Supplementary Note: Sequential substitutions in a nanobody against a NIPSNAP domain-containing protein

The target is a NIPSNAP domain-containing protein from Actinomycetes, and the sequence shown may be one domain of it; the binder is a nanobody, and both chains are numbered sequentially from their first residue.

Target sequence: MSTVQLRRYQVKSGEMEGFVERWHLVLPARQQYGFEVLFAFVDRSTNQFVWAVSYEGDSDDFDAAEKRLMESPEGAAIRAEYQAADHRGRLPVELLDDMFITKVDVLHQIWPTT

Starting nanobody, the first parent sequence: EVQLVESGGGLVRAGGSLRLSCAASLRTSGGISYTFGWFRQDPGKEREFVAAIIWQIDFTSYPDSVKGRFTISKDNARNAVYLQMNNLKPEDTAVYYCAVVLIDGQRFRLATYWGQGTQVTVSS

Predicted complex (target, then binder):
């Protein structure tokens, strides 16, 4: 059983490239802590960045794993790199007009394989 | 390969100060960022982030729980990272660990190394 989290970000005008560069730093740390990135998209028509991660386990397992990542040396290093890369100490969230993060159900058997 | 050795722990009264040291076998390489962190843990509790410094640019980061009381710093000549802990409280009692994370942004790779830890005890 896997828990999936969808993340949808409304990015400020002109900030998408910088946001994506910072986002790339998270990938190896998430993989090390058991997360799998399912997809990542830039939607140019709405200026949104959309991505999803999964973790094997239930919602409590997912939350516990995310906490371990955030409190790890890798999590700390990534947060420091985000602030340093901005030159103004801005976090990735400061490049956004809005964000929407939620756990979602995956439809595994909606399409028959006859 | 990076080796880390902590020192400077001990017993101190509440309101006192300690300075921890982390000696590192560190060699810089182009394209690799070195971020040092201090972490602490009591037996039976989860590990807590305390401070981080990006070696190459002296950029520092702290959680709110220690901001203003703890300061991380480095000494390039001695390949050492320090944690100055002021106004210590009994809840700061823990084993303190030094860690370093090597970030290769070109390969999207991380490598993490830990020290063995040093005990800090703050008495009332």
């Amino acid at each position: 059983m896997s828990t999936v989290q969808l993340r949808r970000y409304q990015v400020k005008s002109g900030e998408m490239e910088g946001f994506v560069e910072r986002w790339h730093l998270v990938l190896p740390a998430r993989q090390q802590y058991g997360f799998e990135v399912l997809f990542a998209f830039v939607d140019r028509s709405t200026n949104q960045f959309v991505w999803a991660v999964s973790y094997e386990g239930d919602s409590d397992d997912f939350d516990a794993a995310e906490k371990r990542l955030m409190e790890s040396p890798e999590g700390a290093a990534i947060r420091a790199e985000y602030q340093a890369a901005d030159h103004r100490g801005r976090l990735p969230v400061e490049l956004l007009d809005d964000m929407f993060i939620t756990k979602v159900d995956v439809l595994h058997q909606i399409w028959p394989t006859t | 390969e990076v080796q880390l050795v902590e020192s400077g722990g001990g017993l101190v009264r509440a309101g006192g100060s300690l300075r921890l040291s982390c000696a590192a076998s560190l060699r810089t390489s182009g394209g690799i960022s070195y971020t040092f962190g201090w972490f602490r843990q009591d037996p039976g509790k989860e590990r807590e982030f305390v401070a981080a410094i990006i070696w190459q640019i002296d950029f520092t980061s702290y959680p709110d729980s220690v901001k203003g009381r703890f300061t991380i710093s480095k000494d390039n000549a001695r390949n050492a990272v320090y944690l100055q802990m002021n106004n210590l409280k009994p809840e700061d009692t823990a084993v303190y660990y030094c860690a370093v994370v090597l970030i290769d942004g070109q390969r999207f790779r991380l490598a993490t190394y830990w020290g063995q830890g040093t005990q800090v005890t703050v008495s009332s």

All structures here are predicted, and each verdict on binding is computed from the modelled interface rather than measured.

1. The first mutant carries Thr35Trp in CDR1 and Phe59Ser in CDR2. In the parent sequence, Thr35 rests against the target's Ala77, a small helical residue, and Phe59 lies over the target's Gln83 and Ala84. The double mutant is predicted to bind worse, and the parent sequence stands. Its pose is too uncertain for new contacts to be read. One plausible factor is that Ser59 is far smaller than Phe and offers little nonpolar surface to Ala84, but the pair does not show which substitution is responsible.

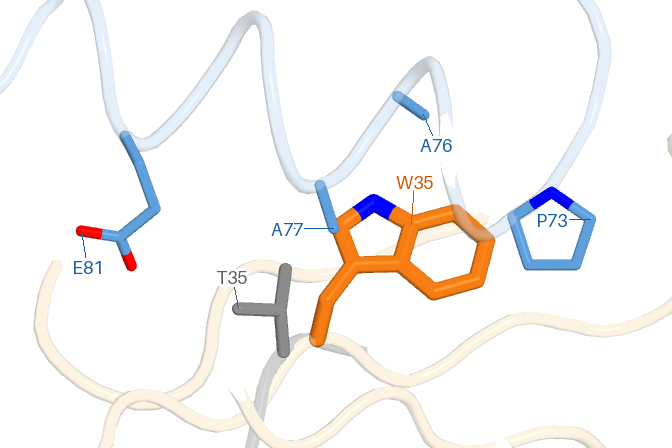
Close-up of Thr35Trp near target residues Pro73, Ala76, Ala77 and Glu81, with the old side chain in gray, the new one in orange and the target in blue. The close-ups each come from a single predicted structure, whose polar contacts are dashed; some don't hold up in repeat predictions, and the text doesn't count them.

2. Two CDR3 positions change in this mutant, through Phe108Asp and Thr112Asp. Phe108 sits against the target's His24, while Thr112 touches Pro73 and Glu74 and also hydrogen-bonds to Glu74. Compared with the parent sequence, the mutant is predicted to bind worse, so neither substitution is kept. No contacts can be assigned with confidence to either Asp. The likely difficulty is charge: Asp112 would place a second acid where the parent residue meets the target's Glu74.

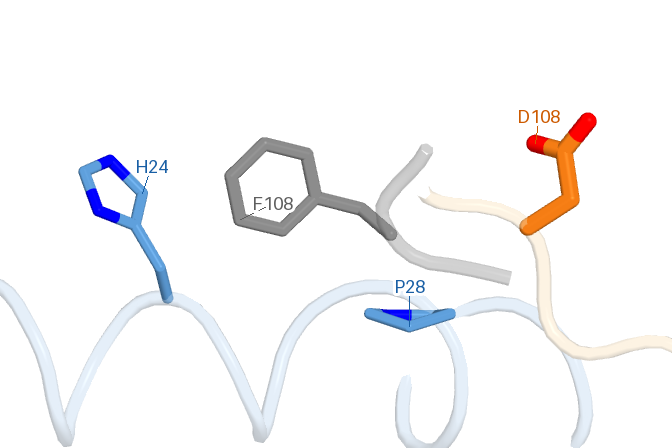
Close-up of Phe108Asp, with the mutant laid onto the parent's pose, near target residues His24 and Pro28.

3. Ser33Asp in CDR1 is combined with Ile57Leu in CDR2. Ser33 hydrogen-bonds to the target's Glu81, and Ile57 makes only slight contact with Ala84. This mutant, too, is predicted to bind worse, and the parent sequence is unchanged. The model does not settle on a reliable arrangement for the new side chains. Replacing a neutral hydroxyl with an acid beside Glu81 probably introduces repulsion, whereas Ile to Leu is a mild exchange between nonpolar residues; still, the two effects are not separated.

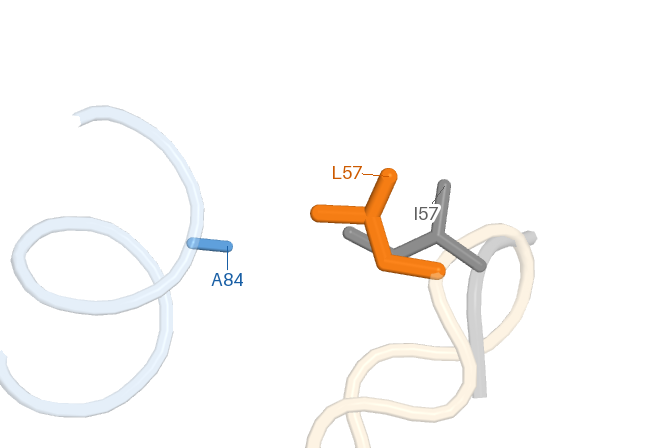
Close-up of Ile57Leu, with the mutant laid onto the parent's pose, near target residue Ala84.

4. Here the substitutions are Ser61Arg, at the end of CDR2, and Phe108Trp in CDR3. Ser61 lies at the margin of the interface, just reaching the target's Gln83, and Phe108 covers His24. Binding is predicted to be worse than for the parent sequence, which is retained. Because the mutant's pose is not confident, the contacts leave this result unexplained. Trp keeps an aromatic ring at position 108, so loss of aromatic character there cannot be the reason.

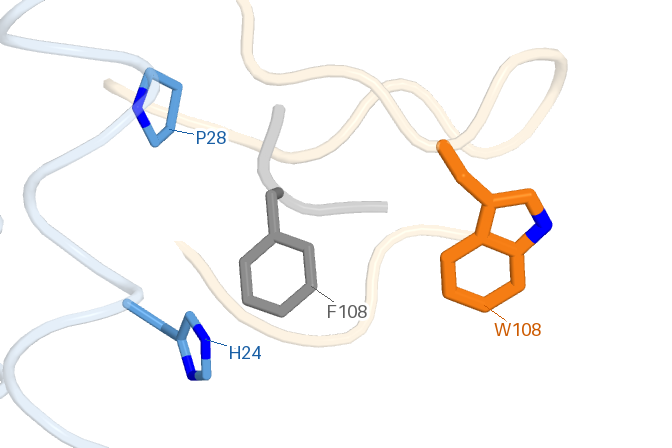
Close-up of Phe108Trp, with the mutant laid onto the parent's pose, near target residues His24 and Pro28.

5. Gly105Tyr and Phe108Tyr both fall in CDR3. Gly105 has no lasting contact with the target, and Phe108 still sits on His24. The mutant is predicted to bind better, and both substitutions pass into the parent sequence. Tyr105 now reaches the target's Leu25 and Glu81 and forms a hydrogen bond with Glu81; Tyr108 holds the same contact with His24 as Phe did. The new contacts at 105 offer a likely explanation, since Tyr supplies both a ring and a polar hydroxyl where Gly has no side chain, although the pair is not tested apart.

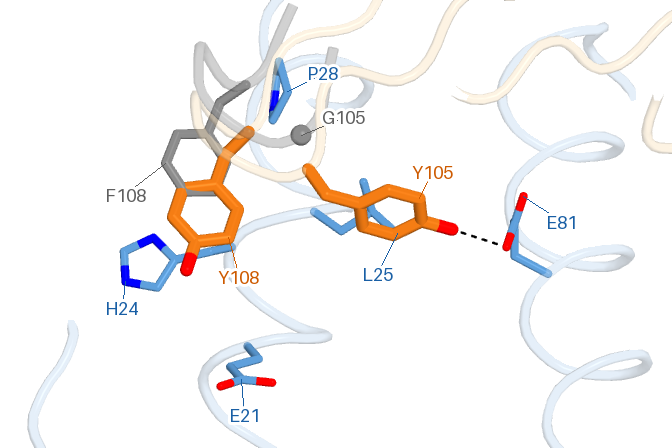
Close-up of Phe108Tyr and Gly105Tyr near target residues Glu21, His24, Leu25, Pro28 and Glu81.

6. This mutant joins Ile54Val in CDR2 to Tyr105Leu in CDR3. Ile54 lies against the target's Ala80 and Glu81, and Tyr105 contacts Leu25 and Glu81, with a hydrogen bond to the latter. It is predicted to bind much worse than the parent sequence, and neither substitution is carried forward. The contacts of Val54 and Leu105 cannot be read from an uncertain pose. Leu has no polar group with which to replace the hydrogen bond to Glu81, which may contribute; the shorter Val54 may matter as well.

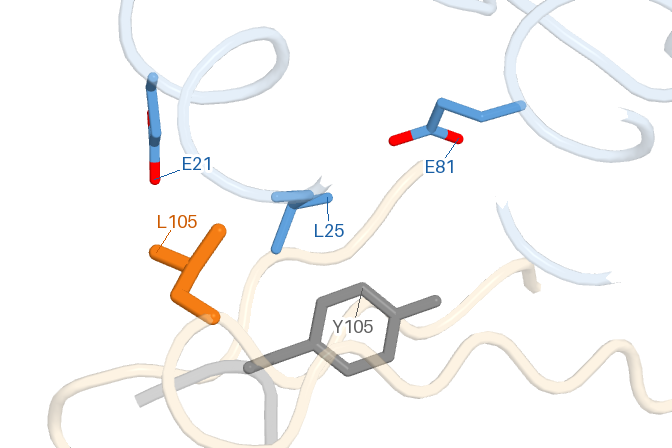
Close-up of Tyr105Leu near target residues Glu21, Leu25 and Glu81.

7. Gly30Ser in CDR1 and Ala111Thr in CDR3 alter two residues that have no steady contact with the target. Relative to the parent sequence, the mutant is predicted to bind better, and Ser30 and Thr111 are both retained. Neither new side chain touches the target. Elsewhere, Leu110 gains contact with the target's Ile78, while Thr112 loses its packing against Glu74 but keeps the hydrogen bond. These small rearrangements do not clearly account for the gain, nor do they show which substitution matters.

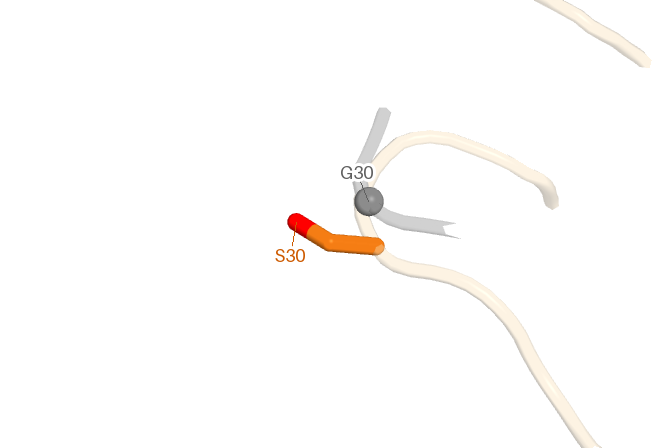
Close-up of Gly30Ser, with no target residue close enough to be drawn.

8. Thr35Ala in CDR1 is paired with Leu110Thr in CDR3. Thr35 touches the target's Ala77, and Leu110 contacts Pro28, Glu74 and Ile78. The prediction is for much worse binding, leaving the parent sequence as it was. Ala35 keeps its contact with Ala77, whereas Thr110 retains only Pro28. The binder's Ile103 exchanges Ala77 for Glu81, and the binder's Glu46 now lies near the target's Glu71, a pairing of like charges. Thr is smaller and more polar than Leu, which probably suits this largely nonpolar contact less well, though Thr35Ala may share in the loss.

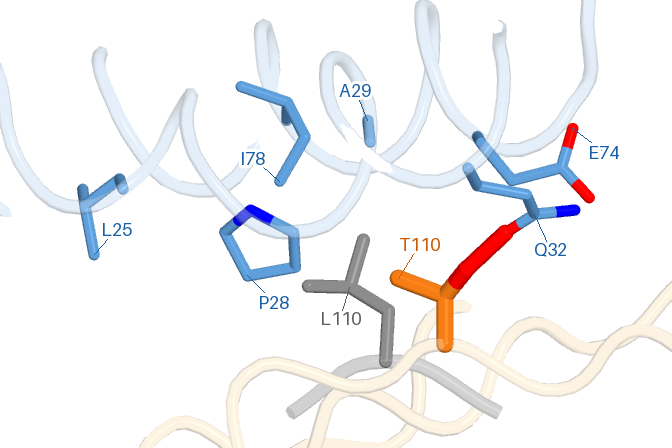
Close-up of Leu110Thr near target residues Leu25, Pro28, Ala29, Gln32, Glu74 and Ile78.

9. The next pair is Phe59Ile in CDR2 and Tyr108Asp in CDR3. Phe59 covers the target's Gln83, Ala84 and His87; Tyr108 touches His24 and Leu25. Against the parent sequence, the mutant is predicted to bind much worse, and it is set aside. No dependable contacts emerge for Ile59 or Asp108. Both substitutions remove an aromatic ring, and Asp also brings a charge next to nonpolar Leu25, so either could plausibly weaken the interface.

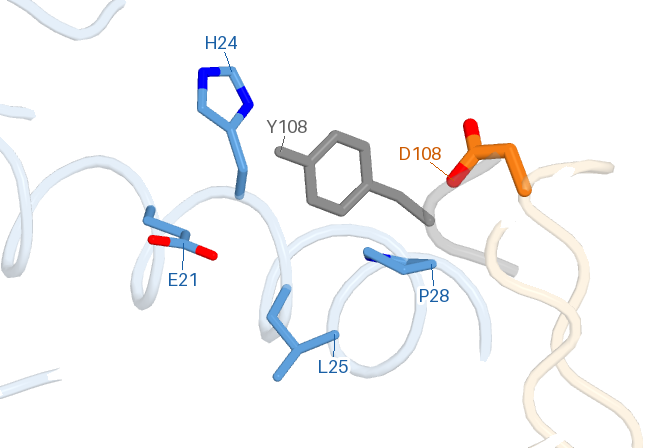
Close-up of Tyr108Asp, with the mutant laid onto the parent's pose, near target residues Glu21, His24, Leu25 and Pro28.

10. Both substitutions in this mutant, Ile57Val and Phe59Tyr, lie in CDR2. Ile57 only grazes the target's Ala84 and Arg88, while Phe59 contacts Gln83, Ala84 and His87. Binding is predicted to be much worse, so the parent sequence keeps Ile57 and Phe59. The modelled binder shifts on the target: Val57 now meets Ala76, Tyr59 meets Ala80, and Ser61 loses its hydrogen bond to Gln83. The hydroxyl of Tyr makes it larger and more polar than Phe, and may fit poorly here, but the contribution of Val57 is not isolated.

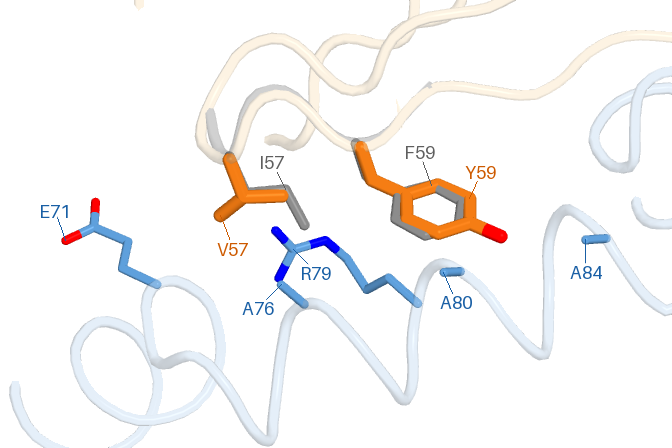
Close-up of Phe59Tyr and Ile57Val, with the old binder laid onto the new pose, near target residues Glu71, Ala76, Arg79, Ala80 and Ala84.

11. Ile54Phe in CDR2 accompanies Leu110Trp in CDR3. Ile54 touches the target's Ala80 and Glu81, and Leu110 reaches Pro28, Glu74 and Ile78. The mutant is predicted to bind much worse than the parent sequence and is not adopted. Phe54 keeps only Ala80, and Trp110 has no steady contact with the target. As the pose moves, Ser33 loses its hydrogen bond to Glu81, Ser61 loses the one to Gln83, and Phe59 leaves Ala84. Both new side chains are bulkier than the old ones, and crowding is a reasonable inference.

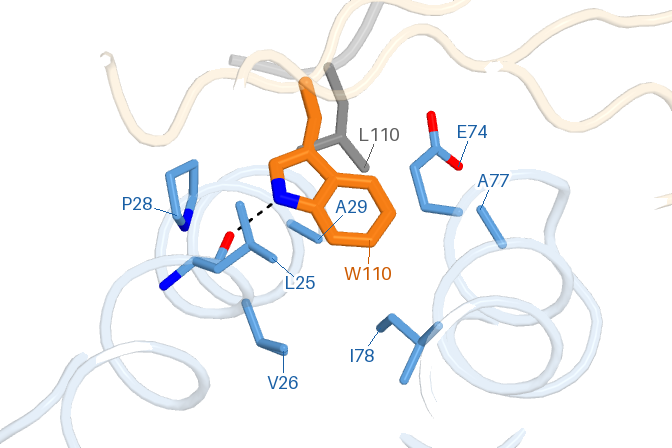
Close-up of Leu110Trp near target residues Leu25, Val26, Pro28, Ala29, Glu74, Ala77 and Ile78.

12. Two arginines enter together, as Ser33Arg in CDR1 and Ile57Arg in CDR2. Ser33 hydrogen-bonds to the target's Glu81, and Ile57 has only marginal contact with Ala84 and Arg88. Predicted to bind better, the mutant becomes the new parent sequence with both arginines. Arg33 forms a salt bridge with Glu81, and the side chain of Arg57 hydrogen-bonds to the backbone of Ala84. Phe39 also gains Glu71, and Ile103 gains Leu25 and Glu81 but gives up Ala77; Phe59 loses His87. Opposite charges at Arg33 and Glu81 are a likely source of the improvement, with any share due to Arg57 unresolved.

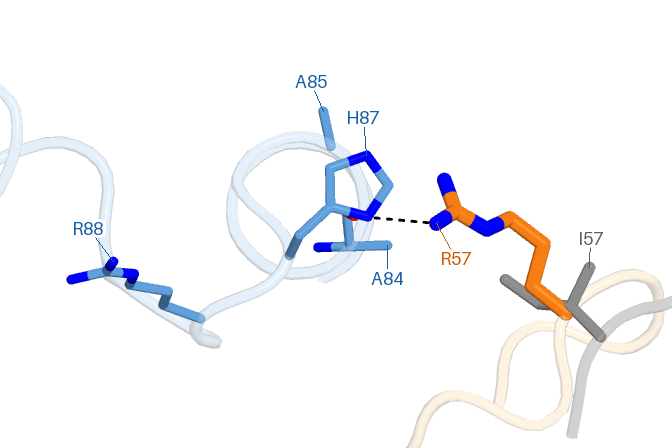
Close-up of Ile57Arg near target residues Ala84, Ala85, His87 and Arg88.

13. Tyr34Ser in CDR1 and Gln106Pro in CDR3 affect residues without steady target contacts. The mutant is predicted to bind about as well as the parent sequence, which is left unaltered. Ser34 and Pro106 make no steady contacts either. The simplest inference is that neither original side chain is needed at the interface, large and aromatic though Tyr34 is.

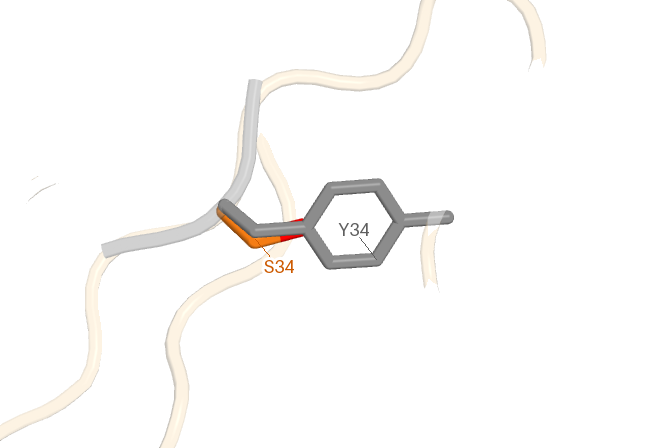
Close-up of Tyr34Ser, with no target residue close enough to be drawn.

14. In CDR3, Tyr105Ala is combined with Thr112Ser. Tyr105 contacts the target's Leu25 and Glu81 and hydrogen-bonds to Glu81; Thr112 touches Pro73 and hydrogen-bonds to Glu74. The pair is predicted to bind worse, and the parent sequence retains Tyr105 and Thr112. Ala105 reaches nothing on the target, while Ser112 preserves the hydrogen bond but not the contact with Pro73. Framework contacts from Phe39 to Glu71 and Ala76, and from Glu46 to Arg68, also disappear. Ala lacks both the ring and the hydroxyl of Tyr, a probable but not isolated cause.

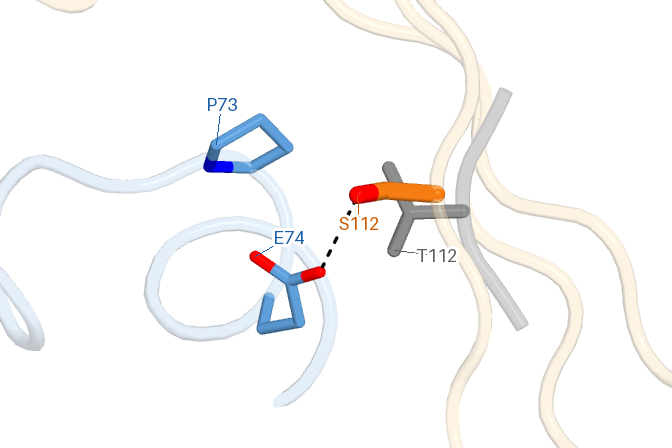
Close-up of Thr112Ser near target residues Pro73 and Glu74.

15. Ile54Leu in CDR2 is tested with Leu110Phe in CDR3. Ile54 sits on the target's Ala80 and Glu81, and Leu110 touches Leu25, Pro28, Glu74 and Ile78. Much worse binding is predicted, and the parent sequence remains in place. Leu54 retains both contacts, and Phe110 loses only Leu25. Val101 gains Glu74, but Phe39 no longer meets Glu71 or Ala76, and Glu46 no longer meets Arg68. With so many direct contacts preserved, the size of the drop is not well explained.

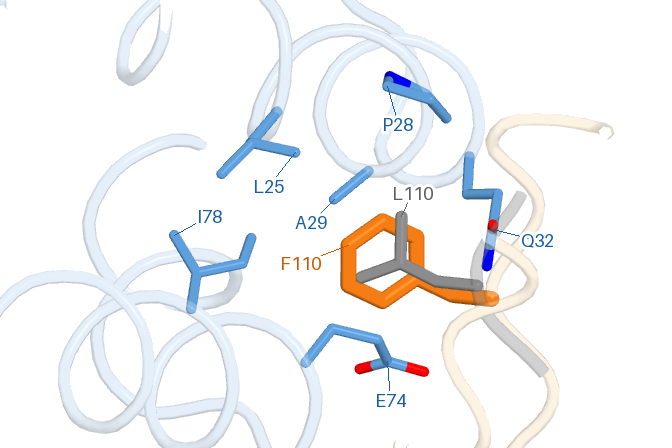
Close-up of Leu110Phe near target residues Leu25, Pro28, Ala29, Gln32, Glu74 and Ile78.

16. Gln106Pro appears again in CDR3, now beside Arg109Thr. Neither Gln106 nor Arg109 has a steady contact with the target. The mutant is predicted to bind about equally well, and the parent sequence is kept. Pro106 and Thr109 also stay clear of the target; nearby, Tyr108 gains Leu25 as Leu110 loses Ile78. The result suggests that the positive charge of Arg109 is not important to this interface.

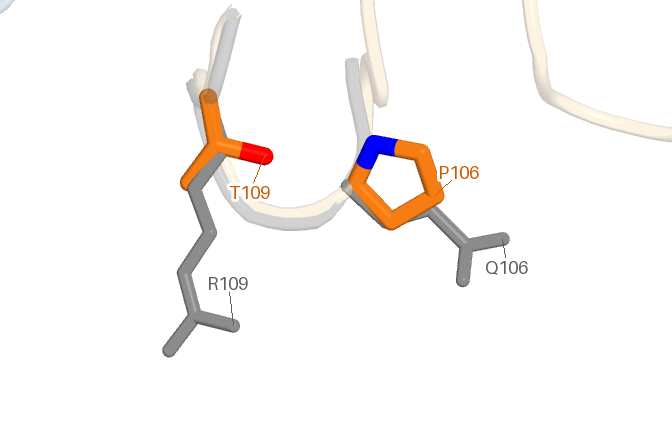
Close-up of Gln106Pro and Arg109Thr, with no target residue close enough to be drawn.

17. Arg57Gly in CDR2 and Tyr108Gly in CDR3 each remove a whole side chain. Arg57 touches the target's Ala84 and hydrogen-bonds to its backbone, and Tyr108 sits on His24. Predicted binding is about the same as for the parent sequence, which is again retained. Gly57 makes no steady contact, and Gly108 only brushes Pro28. Phe39 and Glu46 lose contacts with Glu71, Ala76 and Arg68, while Val101 gains Glu74, Ile103 gains Ala77 and Leu110 gains Ala29. The gains may offset the losses, so neither original side chain appears indispensable.

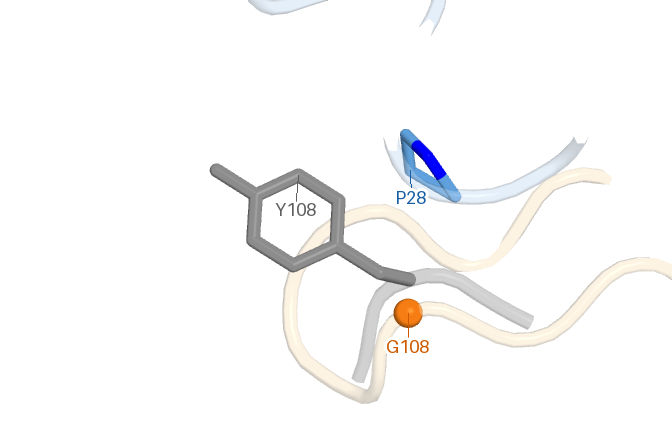
Close-up of Tyr108Gly, with the old binder laid onto the new pose, near target residue Pro28.

The best design overall is the parent sequence established by mutant 12. It carries Gly30Ser, Ser33Arg, Ile57Arg, Gly105Tyr, Phe108Tyr and Ala111Thr, and is predicted to bind much better than the starting nanobody.

Final nanobody: EVQLVESGGGLVRAGGSLRLSCAASLRTSSGIRYTFGWFRQDPGKEREFVAAIIWQRDFTSYPDSVKGRFTISKDNARNAVYLQMNNLKPEDTAVYYCAVVLIDYQRYRLTTYWGQGTQVTVSS

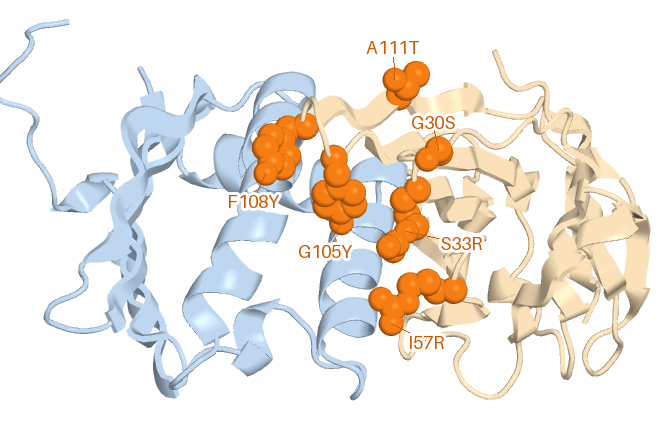
The whole final complex, with the target in pale blue, the binder in pale orange and the side chains that differ from the start shown as orange spheres.

What this target wants from a binder, as far as the predictions show, is a mostly nonpolar surface with a few well-placed polar groups. The central feature is the target's Glu81. The predictions favor a positive side chain at binder position 33, where Arg forms a salt bridge and Asp appears in a worse mutant, and Tyr at position 105, which adds a ring and a hydrogen bond. Mutants with Leu or Ala at 105 fare worse, though always with a second substitution.

Around this center, the predictions favor keeping Ile54 against Ala80 and Glu81, Phe59 over Gln83 and Ala84, and Leu110 among Leu25, Pro28, Glu74 and Ile78. Every replacement tried at these positions belongs to a worse mutant, whether smaller, larger or similar in size, but none is tested alone. Thr35 beside Ala77 and Thr112 beside Pro73 and Glu74 also seem best left as they are, with the same reservation.

Position 108 is more tolerant. Tyr is present in the best design, yet Gly there, together with Gly57, costs little. That result also suggests that Arg57 is helpful at most, not essential. Positions 34, 106 and 109 seem free to vary, at least to the residues tried, whereas Ser30 and Thr111 accompany a gain that their contacts do not explain.

The clearest thing to avoid is added negative charge near the target's Glu74 and Glu81: each mutant with a new Asp is predicted to bind worse. Bulky aromatic residues at 110 and polar replacements for Phe59 are also disfavored in the combinations tried.